Antibody design against a Mesorhizobium VRR-NUC domain

The site on this VRR-NUC domain-containing protein from an unclassified Mesorhizobium poses a problem of mixed chemistry. A short loop carrying a tyrosine leads into a helix where acidic side chains and arginines sit among a proline, a phenylalanine and alanines. A binder has to accommodate both charges and the nonpolar surface between them. Every structure here is computed, and every effect on binding is a prediction rather than a measurement.

Target sequence: MSEHQIQVSIISYLDRVLPSTIRAVGVSNNPRSAIAGAKEKARGMRKGFPDILLTGAFHGLLEVKQEGSYLRPEQEEWRDFLAAQQVPVAVVRSIDDVRETLTGWGVRLREAA

Starting antibody Fv: VH: EVQLQQSGAELVKPGASVKLSCTASGFPITQLYIHWVKQRPEKGLEWIGRINGRYGVTKYDPKFQDKATITADTSSNTAYLQLSSLTSEDTAVYYCAGRTIYSGMYWGQGTTLTVSS VL: DIQMTQSPASLSASVGETVTITCRASGNLDNDVAWYQQKQGKSPQLLVYNADNLEDGVPSRFSGSGSGTQYSLKINSLQPEDFGSYYCQHQGESPITFGGGTKLEIK

Co-folded model of the target and the binder:
């Protein structure tokens, strides 16, 4: 399953299970070309920033990876920066990973009742 | 260009602790990841862990999680590797290696650690 | 974790020969591969980074290539000073992995 397909399934899951006080937002962090990348960078896109922002009553970030892949240097740098600021960040490879992560962060999921 | 100077050889008894140093020049340590690597002839190069010099965030190979502690002092531009509860298995050459985000590693000269009764 | 399988483990060659050392990764690396030379009693020295970028001061007889999971270091026209050990390295997230090494010996 591609990272795109994994992320689509995760967003769909989050839309179903997050309480109304928390929203998930996909973040564009991979330009399609050098020209598109220069324009997006000028508008504030940051290479390596995590893929999904959770915001509202809880703030945290999810990095989506396929099984067997690794964090690129830019992603590792972002993870180290965010960890130093005590911002919750997790790497997720499946919906099960997302559920375990949210539970560990203390996020109450709607389907838990 | 990154240059790394490591501390001198150590001869220590089992059960002791040792702290090895790695001083960077040519770059502020705040622009480097400093890695520590163990080498024994039969094991090749074994990665121990690293520290992000800017943020102080560390990561370790699980095999070394309870053995090694990596720290950095930005004022002296020096990283440290502390090894605890030494045994004969800790006898090796220890390298520090520095890199920026996009570079390969530039290695120090190595520190020989001998753990002997 | 990405594992690096390096081959051959040892290689005998004569001065003037051309040799190739290979490194296979357990997953795609997007060219995040470095190559190091280690002479006996010395620390490793960087030869190639990002798969095919030759470090300044390294002779042009060294070259790196590859993509995906397969990477190679080629040494054209071996010189006496080229004998020693060679390691590939995954440049990505920790834990960092090295190939098992290749000892290049004079025939």
């Amino acid at each position: 399953m591609s990272e795109h397909q994994i992320q689509v399934s995760i967003i769909s899951y989050l839309d179903r299970v997050l309480p109304s006080t928390i929203r998930a937002v996909g973040v564009s962090n991979n330009p399609r070309s050098a020209i598109a990348g220069a324009k997006e960078k000028a508008r504030g896109m940051r290479k390596g920033f995590p893929d999904i922002l959770l915001t509202g009553a809880f703030h945290g970030l999810l990095e989506v990876k396929q099984e067997g892949s690794y964090l690129r240097p830019e992603q590792e740098e972002w993870r180290d920066f965010l960890a130093a600021q005590q911002v919750p960040v997790a790497v997720v490879r499946s919906i099960d990973d997302v559920r375990e992560t949210l539970t560990g962060w203390g996020v109450r999921l709607r389907e838990a009742a | 260009e990154v240059q790394l100077q490591q501390s001198g050889a150590e001869l220590v008894k089992p059960g002791a602790s040792v702290k090895l140093s790695c001083t960077a020049s040519g770059f502020p340590i705040t622009q480097l990841y400093i890695h520590w690597v163990k080498q024994r002839p039969e094991k090749g190069l074994e990665w121990i862990g690293r520290i992000n010099g800017r943020y102080g965030v560390t990561k370790y190979d699980p095999k070394f999680q309870d053995k090694a502690t990596i720290t950095a002092d930005t004022s002296s531009n020096t990283a440290y590797l502390q090894l605890s509860s030494l045994t004969s298995e800790d006898t090796a050459v220890y390298y520090c290696a520095g890199r920026t985000i996009y570079s390969g590693m530039y290695w120090g000269q190595g520190t020989t650690l001998t753990v002997s009764s | 974790d990405i594992q690096m399988t390096q081959s051959p483990a040892s290689l005998s060659a004569s001065v003037g020969e051309t040799v190739t050392i290979t490194c296979r990764a357990s997953g795609n690396l997007d060219n995040d591969v470095a190559w190091y030379q280690q002479k006996q009693g010395k620390s490793p020295q960087l030869l190639v980074y990002n798969a095919d970028n030759l470090e300044d001061g390294v002779p042009s007889r060294f070259s790196g290539s590859g993509s995906g999971t397969q990477y190679s270091l080629k040494i054209n026209s071996l010189q006496p000073e080229d004998f020693g050990s060679y390691y590939c390295q995954h440049q990505g997230e920790s834990p960092i992995t090295f190939g098992g090494g290749t000892k290049l010996e004079i025939k």

Antibody residues are marked VH or VL and numbered sequentially along each chain, and unmarked residues belong to the target. Each mutant is made from the running best and compared with it. At first that is the starting Fv, which the model cannot place reliably on the target.

The first mutant is VL G92I, in CDR-L3, where the glycine has no dependable contacts. Predicted binding is weaker, and the swap is dropped. The placement remains uncertain, so contacts offer no explanation, though a branched side chain generally restricts a backbone that glycine leaves free.

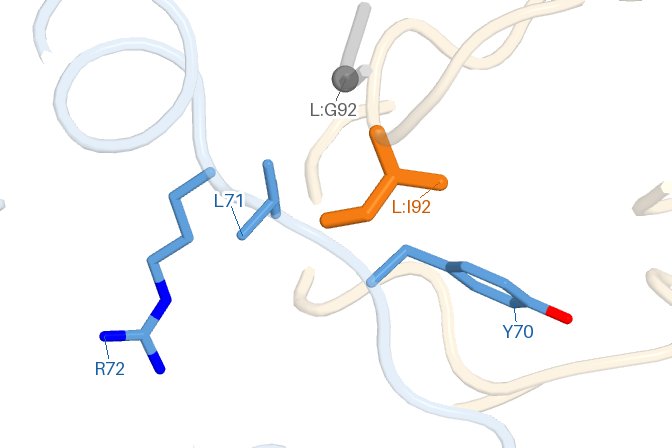
VL G92I is shown with target Y70, L71 and R72, with the old side chain in gray, the new one in orange and the target's residues in blue. The close-ups each come from a single predicted structure, whose polar contacts are dashed; the text counts only contacts that most of the models share.

The next mutant combines VL G92H with VL E93Y, replacing a glycine and a glutamate whose partners are unknown with two rings. The pair is predicted to be harmful and is set aside. No trustworthy pose emerges. Both mutants that replace VL G92 fare worse, which may reflect a need for glycine, but the two swaps here cannot be separated.

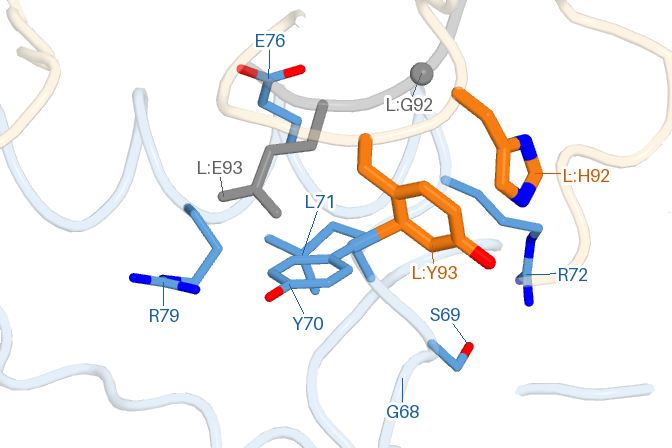
VL G92H and VL E93Y are shown with target residues including Y70, R72, E76 and R79.

VH N52K puts a long, positive side chain in CDR-H2, in place of an asparagine with no established partner. Predicted affinity decreases, so the asparagine stays. The complex is still too uncertain to show why.

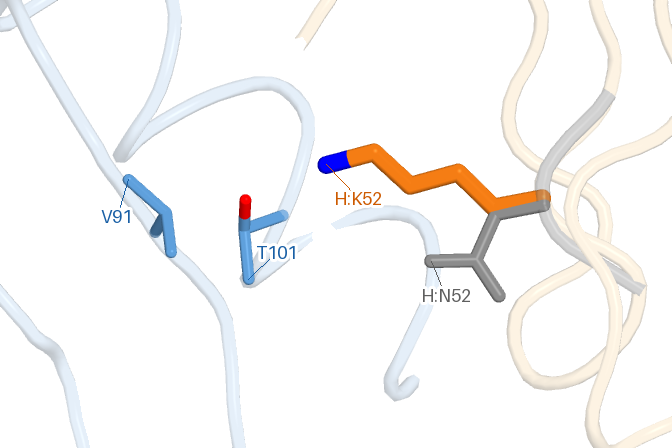
VH N52K is shown with target V91 and T101, with the old binder laid onto the new pose.

VH K59Q removes a charge from CDR-H2, and VL L29A, made with it, shortens a side chain in CDR-L1. Neither original residue has contacts that can be trusted. The mutant has weaker predicted binding and is discarded. Without a settled pose, the loss cannot be traced to either swap.

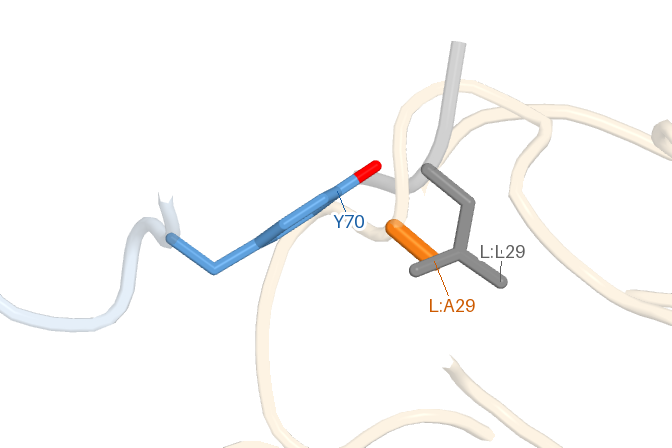
VL L29A is shown with target Y70.

In CDR-H3, VH R99L exchanges an arginine of unknown interface role for a nonpolar leucine. This is predicted to be harmful, and the running best is unchanged. Positive charge may be useful near an acidic helix, but no reliable contacts support that reading.

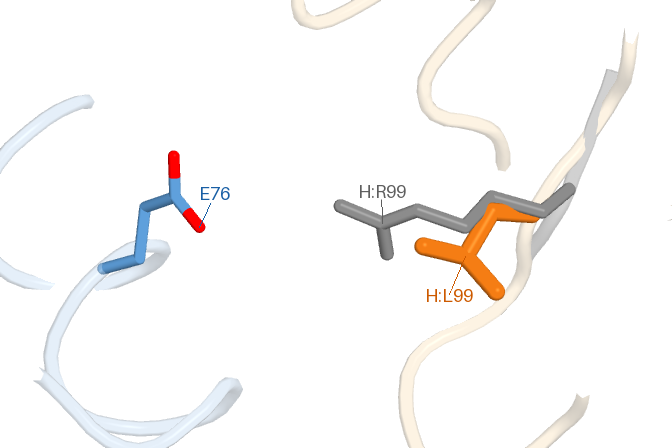
VH R99L is shown with target E76.

Another CDR-H3 mutant pairs VH R99T with VH I101F, again at positions with no defined partners. Predicted affinity decreases and neither swap is kept. The pose stays unresolved. Loss of the arginine is common to this mutant and the previous one, although the bulkier phenylalanine could also contribute.

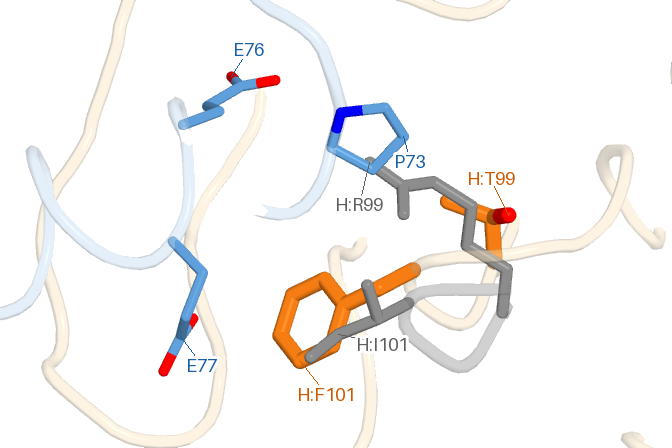
VH R99T and VH I101F are shown with target P73, E76 and E77.

VL E93I replaces the CDR-L3 glutamate, which has no dependable contacts, with a branched hydrocarbon. Predicted binding is much stronger, and this mutant becomes the running best. The antibody now has a defined pose, with VL I93 resting against P73 and E76 in the helix. A glutamate there would probably be repelled by E76, whereas isoleucine is uncharged and can cover the proline ring. The earlier tyrosine also removed the charge, but it differs in shape and came with VL G92H.

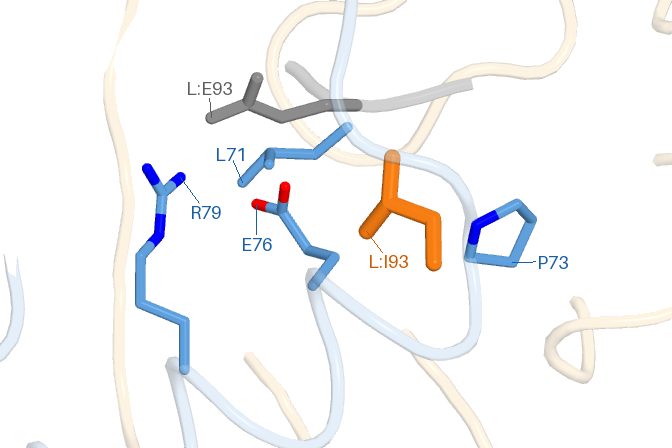
VL E93I is shown with target L71, P73, E76 and R79.

VH V57I and VH K59R come together in CDR-H2. The valine lies against D80, and the lysine sits near the like charge of R79. The pair is predicted to be helpful and is carried forward. VH I57 keeps the D80 contact and reaches A83 and A84. VH R59 is still near R79, but now packs against it and forms a salt bridge with D80. Elsewhere, VH Y102 meets E74, VL D32 pairs with R72, and VH R50 comes close to the like-charged R79. Better coverage of the alanines and the new charge pairing plausibly outweigh the repulsion, though neither swap is tested alone.

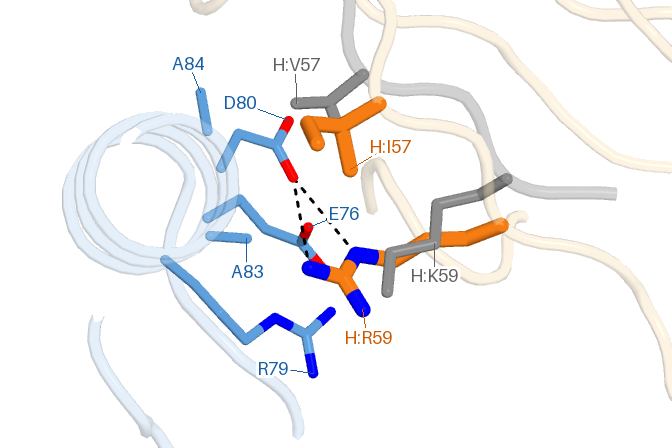
VH V57I and VH K59R are shown with target E76, R79, D80, A83 and A84.

In CDR-L1, VL L29P is combined with VL D32L. The leucine being replaced hydrogen-bonds to Y70 through its backbone, while the aspartate packs against Y70, hydrogen-bonds to it and forms a salt bridge with R72. Predicted affinity increases, and both swaps join the running best. VL P29 preserves the backbone bond, and VL L32 trades the polar interactions for packing on Y70 and P73. VL D30 gains a hydrogen bond and packing with Y70, VL D1 gains a backbone bond with S69, and VH Y102 loses touch with E74. The proline may steady the loop while the leucine covers nonpolar surface, but the credit belongs to the pair.

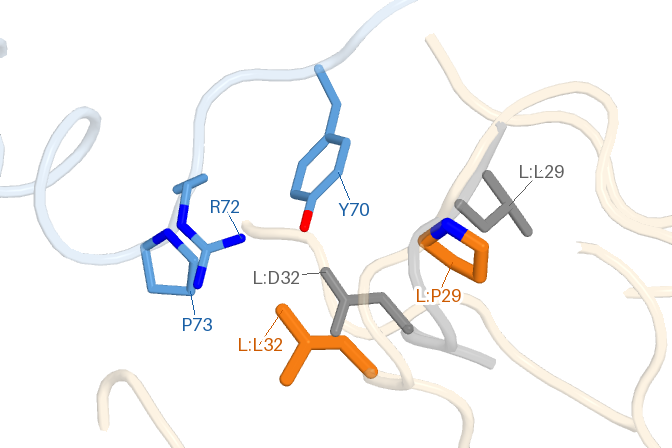
VL L29P and VL D32L are shown with target Y70, R72 and P73.

VH Y102W and VL I93P alter two residues that lie against P73, with the isoleucine also touching E76. Predicted binding is far weaker, and both swaps are dropped. VH W102 holds no steady contact, and VL P93 sits against Y70, L71 and E76, so neither covers P73. New interactions appear, including a salt bridge from VH R99 to E76, but VH R59 no longer packs on R79 and VL D1 loses its bond to S69. Uncovering P73 is a plausible cause, and either swap could be responsible for the decline.

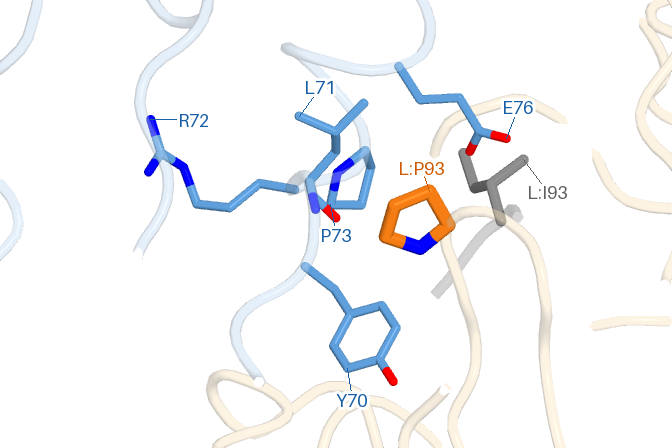
VL I93P is shown with target Y70, L71, R72, P73 and E76.

VH Q31E adds a negative charge in CDR-H1, where the glutamine makes no lasting contact with the target. The swap is predicted to be harmless, but offers no clear gain and is not kept. The glutamate also stays clear of the target, which probably explains the tolerance. A salt bridge appears between VH R59 and E76 without shifting the outcome.

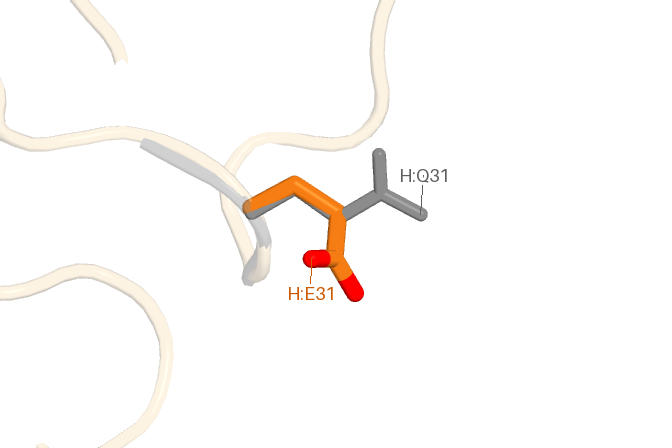
VH Q31E is shown with no target residue close enough to be drawn.

VH Y33F removes the hydroxyl from a CDR-H1 tyrosine that hydrogen-bonds to E77 and D80. Predicted affinity is about the same, and the running best keeps its tyrosine. VH F33 only grazes the two acids, while VL S94 gains a backbone hydrogen bond to E76. The tyrosine's bonds may be worth little on balance, since acids at a surface can also be satisfied by water, or the new bond may compensate.

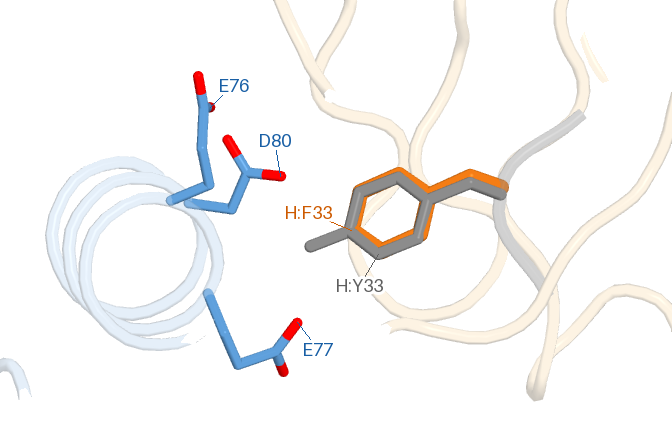
VH Y33F is shown with target E76, E77 and D80.

VH Y33H is paired with VL I93K, changing the tyrosine bonded to E77 and D80 and the isoleucine packed against P73 and E76. The combination is predicted to be very harmful and is discarded. VH H33 bonds only to E77, and VL K93 moves onto Y70, near the like charge of the target's R93. VL N28 gains a backbone bond with G68, but VH Y55 leaves A84 and VH R59 stops packing on R79. These scattered changes suggest a shifted pose. Loss of the isoleucine's contact with P73 again accompanies a large decline, although the histidine may share the blame.

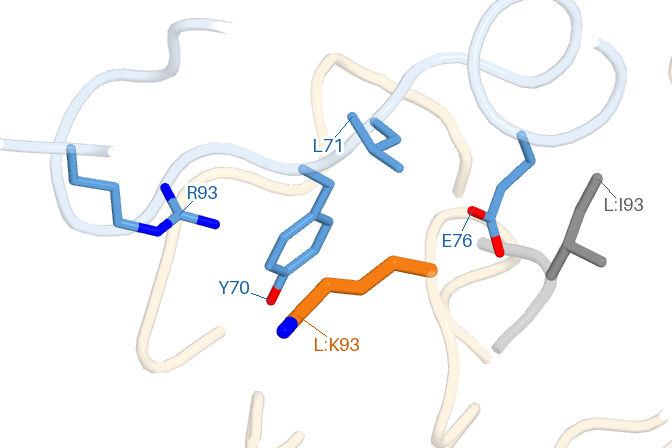
VL I93K is shown with target Y70, L71, E76 and R93, with the old binder laid onto the new pose.

VL L32I reshapes the leucine that touches both Y70 and P73, and VL S94K replaces a serine that hydrogen-bonds to E76. Predicted affinity decreases sharply, so the running best stands. VL I32 reaches P73 but not Y70, and VL K94 scarcely meets E76 despite its opposite charge. The VH R59 packing on R79 and the VL D1 bond to S69 also disappear. Isoleucine's earlier branch point may fit poorly, or lysine may be too long for the serine's place, and this mutant cannot distinguish the two.

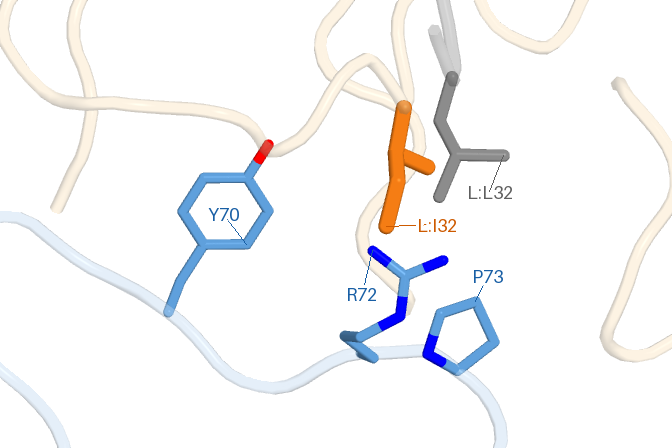
VL L32I is shown with target Y70, R72 and P73.

VH Y33F returns alongside VH I101L. The tyrosine bonds to E77 and D80, and the isoleucine packs against P73 and E77. Predicted binding is essentially unchanged, and neither swap is adopted. VH F33 again makes only glancing contact, while VH L101 keeps both of the isoleucine's partners. VH Y55 gains a hydrogen bond to E77, and VL S94 a backbone bond to E76. Position VH 101 seems to accept either aliphatic shape.

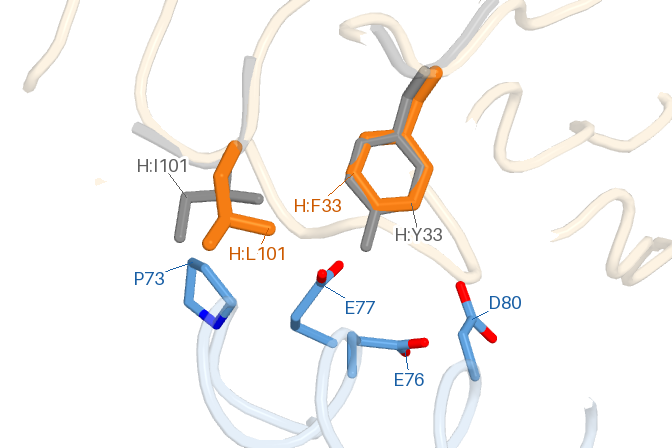
VH Y33F and VH I101L are shown with target P73, E76, E77 and D80.

VH Q33 is tried through the single swap VH Y33Q, which puts a flexible amide in place of the ring whose hydroxyl bonds to E77 and D80. Predicted binding is weaker, and the tyrosine is retained. The glutamine hardly reaches either acid. Phenylalanine loses the same bonds without a penalty, so target contacts do not explain the difference. The six-membered ring may support neighboring antibody side chains, an inference also compatible with the histidine mutant.

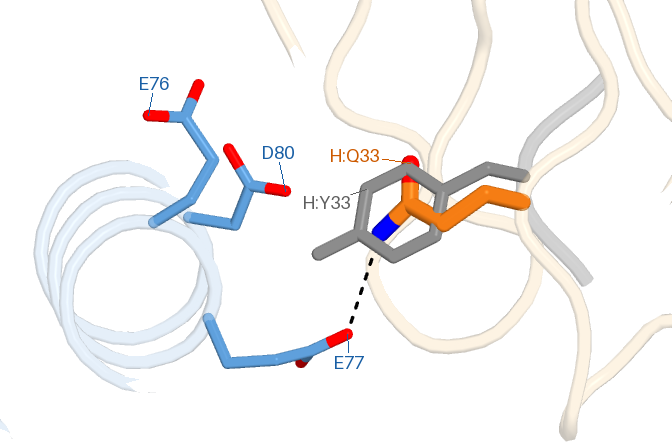
VH Y33Q is shown with target E76, E77 and D80.

VH Q31E is combined with VH I101L, changing a glutamine that stays off the target and an isoleucine that rests on P73 and E77. The pair is predicted to be harmless but no improvement, and it is not carried forward. VH E31 remains out of contact, VH L101 packs only on P73, and VH Y33 loses its bond to D80. This suggests that covering P73 matters more than either lost contact.

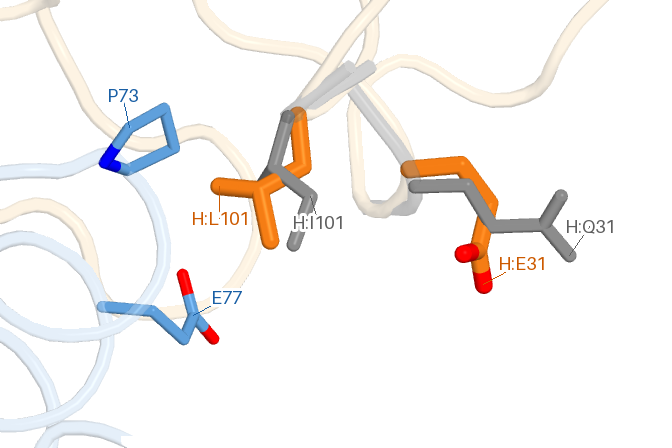
VH Q31E and VH I101L are shown with target P73 and E77.

The best design overall carries VH V57I, VH K59R, VL L29P, VL D32L and VL E93I. Its predicted binding is much stronger than that of the starting Fv, although the modelled interface is only moderately confident.

Its sequence: VH: EVQLQQSGAELVKPGASVKLSCTASGFPITQLYIHWVKQRPEKGLEWIGRINGRYGITRYDPKFQDKATITADTSSNTAYLQLSSLTSEDTAVYYCAGRTIYSGMYWGQGTTLTVSS VL: DIQMTQSPASLSASVGETVTITCRASGNPDNLVAWYQQKQGKSPQLLVYNADNLEDGVPSRFSGSGSGTQYSLKINSLQPEDFGSYYCQHQGISPITFGGGTKLEIK

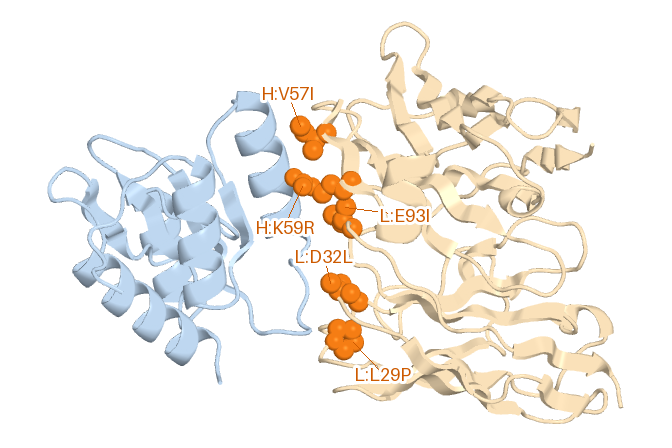
The whole final complex is shown with the target in pale blue, the binder in pale orange and the side chains that differ from the start as orange spheres.

The predictions favor nonpolar cover for P73, supplied by VL I93, VL L32, VH I101 and VH Y102. Isoleucine at VL 93 has the clearest support, as the only swap that improves predicted binding on its own, while VH 101 also accepts leucine. In the target loop, Y70 is packed by VL I2, VL D30, VL L32 and VL H90 and bonded to the backbone of VL P29. VL D30 also supplies an acidic partner for R72.

Along the helix, the predictions favor positive or hydrogen-bonding partners for the acids. VH R50 pairs with E76 and D80, and VH R59 with D80, despite their closeness to R79. Short polar side chains complete the set, with VH N52 at D80 and VL S94 at E76. VH 33 does best with tyrosine or phenylalanine, and the nonpolar stretch of F81, A83 and A84 is covered by the ring of VH Y55 and the aliphatic VH I57.

The predictions argue against glutamate at VL 93, glutamine at VH 33, lysine at VH 52, and replacing VL G92 or VH R99, though the last three rest on uncertain poses. They also disfavor the combinations that pull side chains off P73 or Y70, including both that place a lysine in CDR-L3.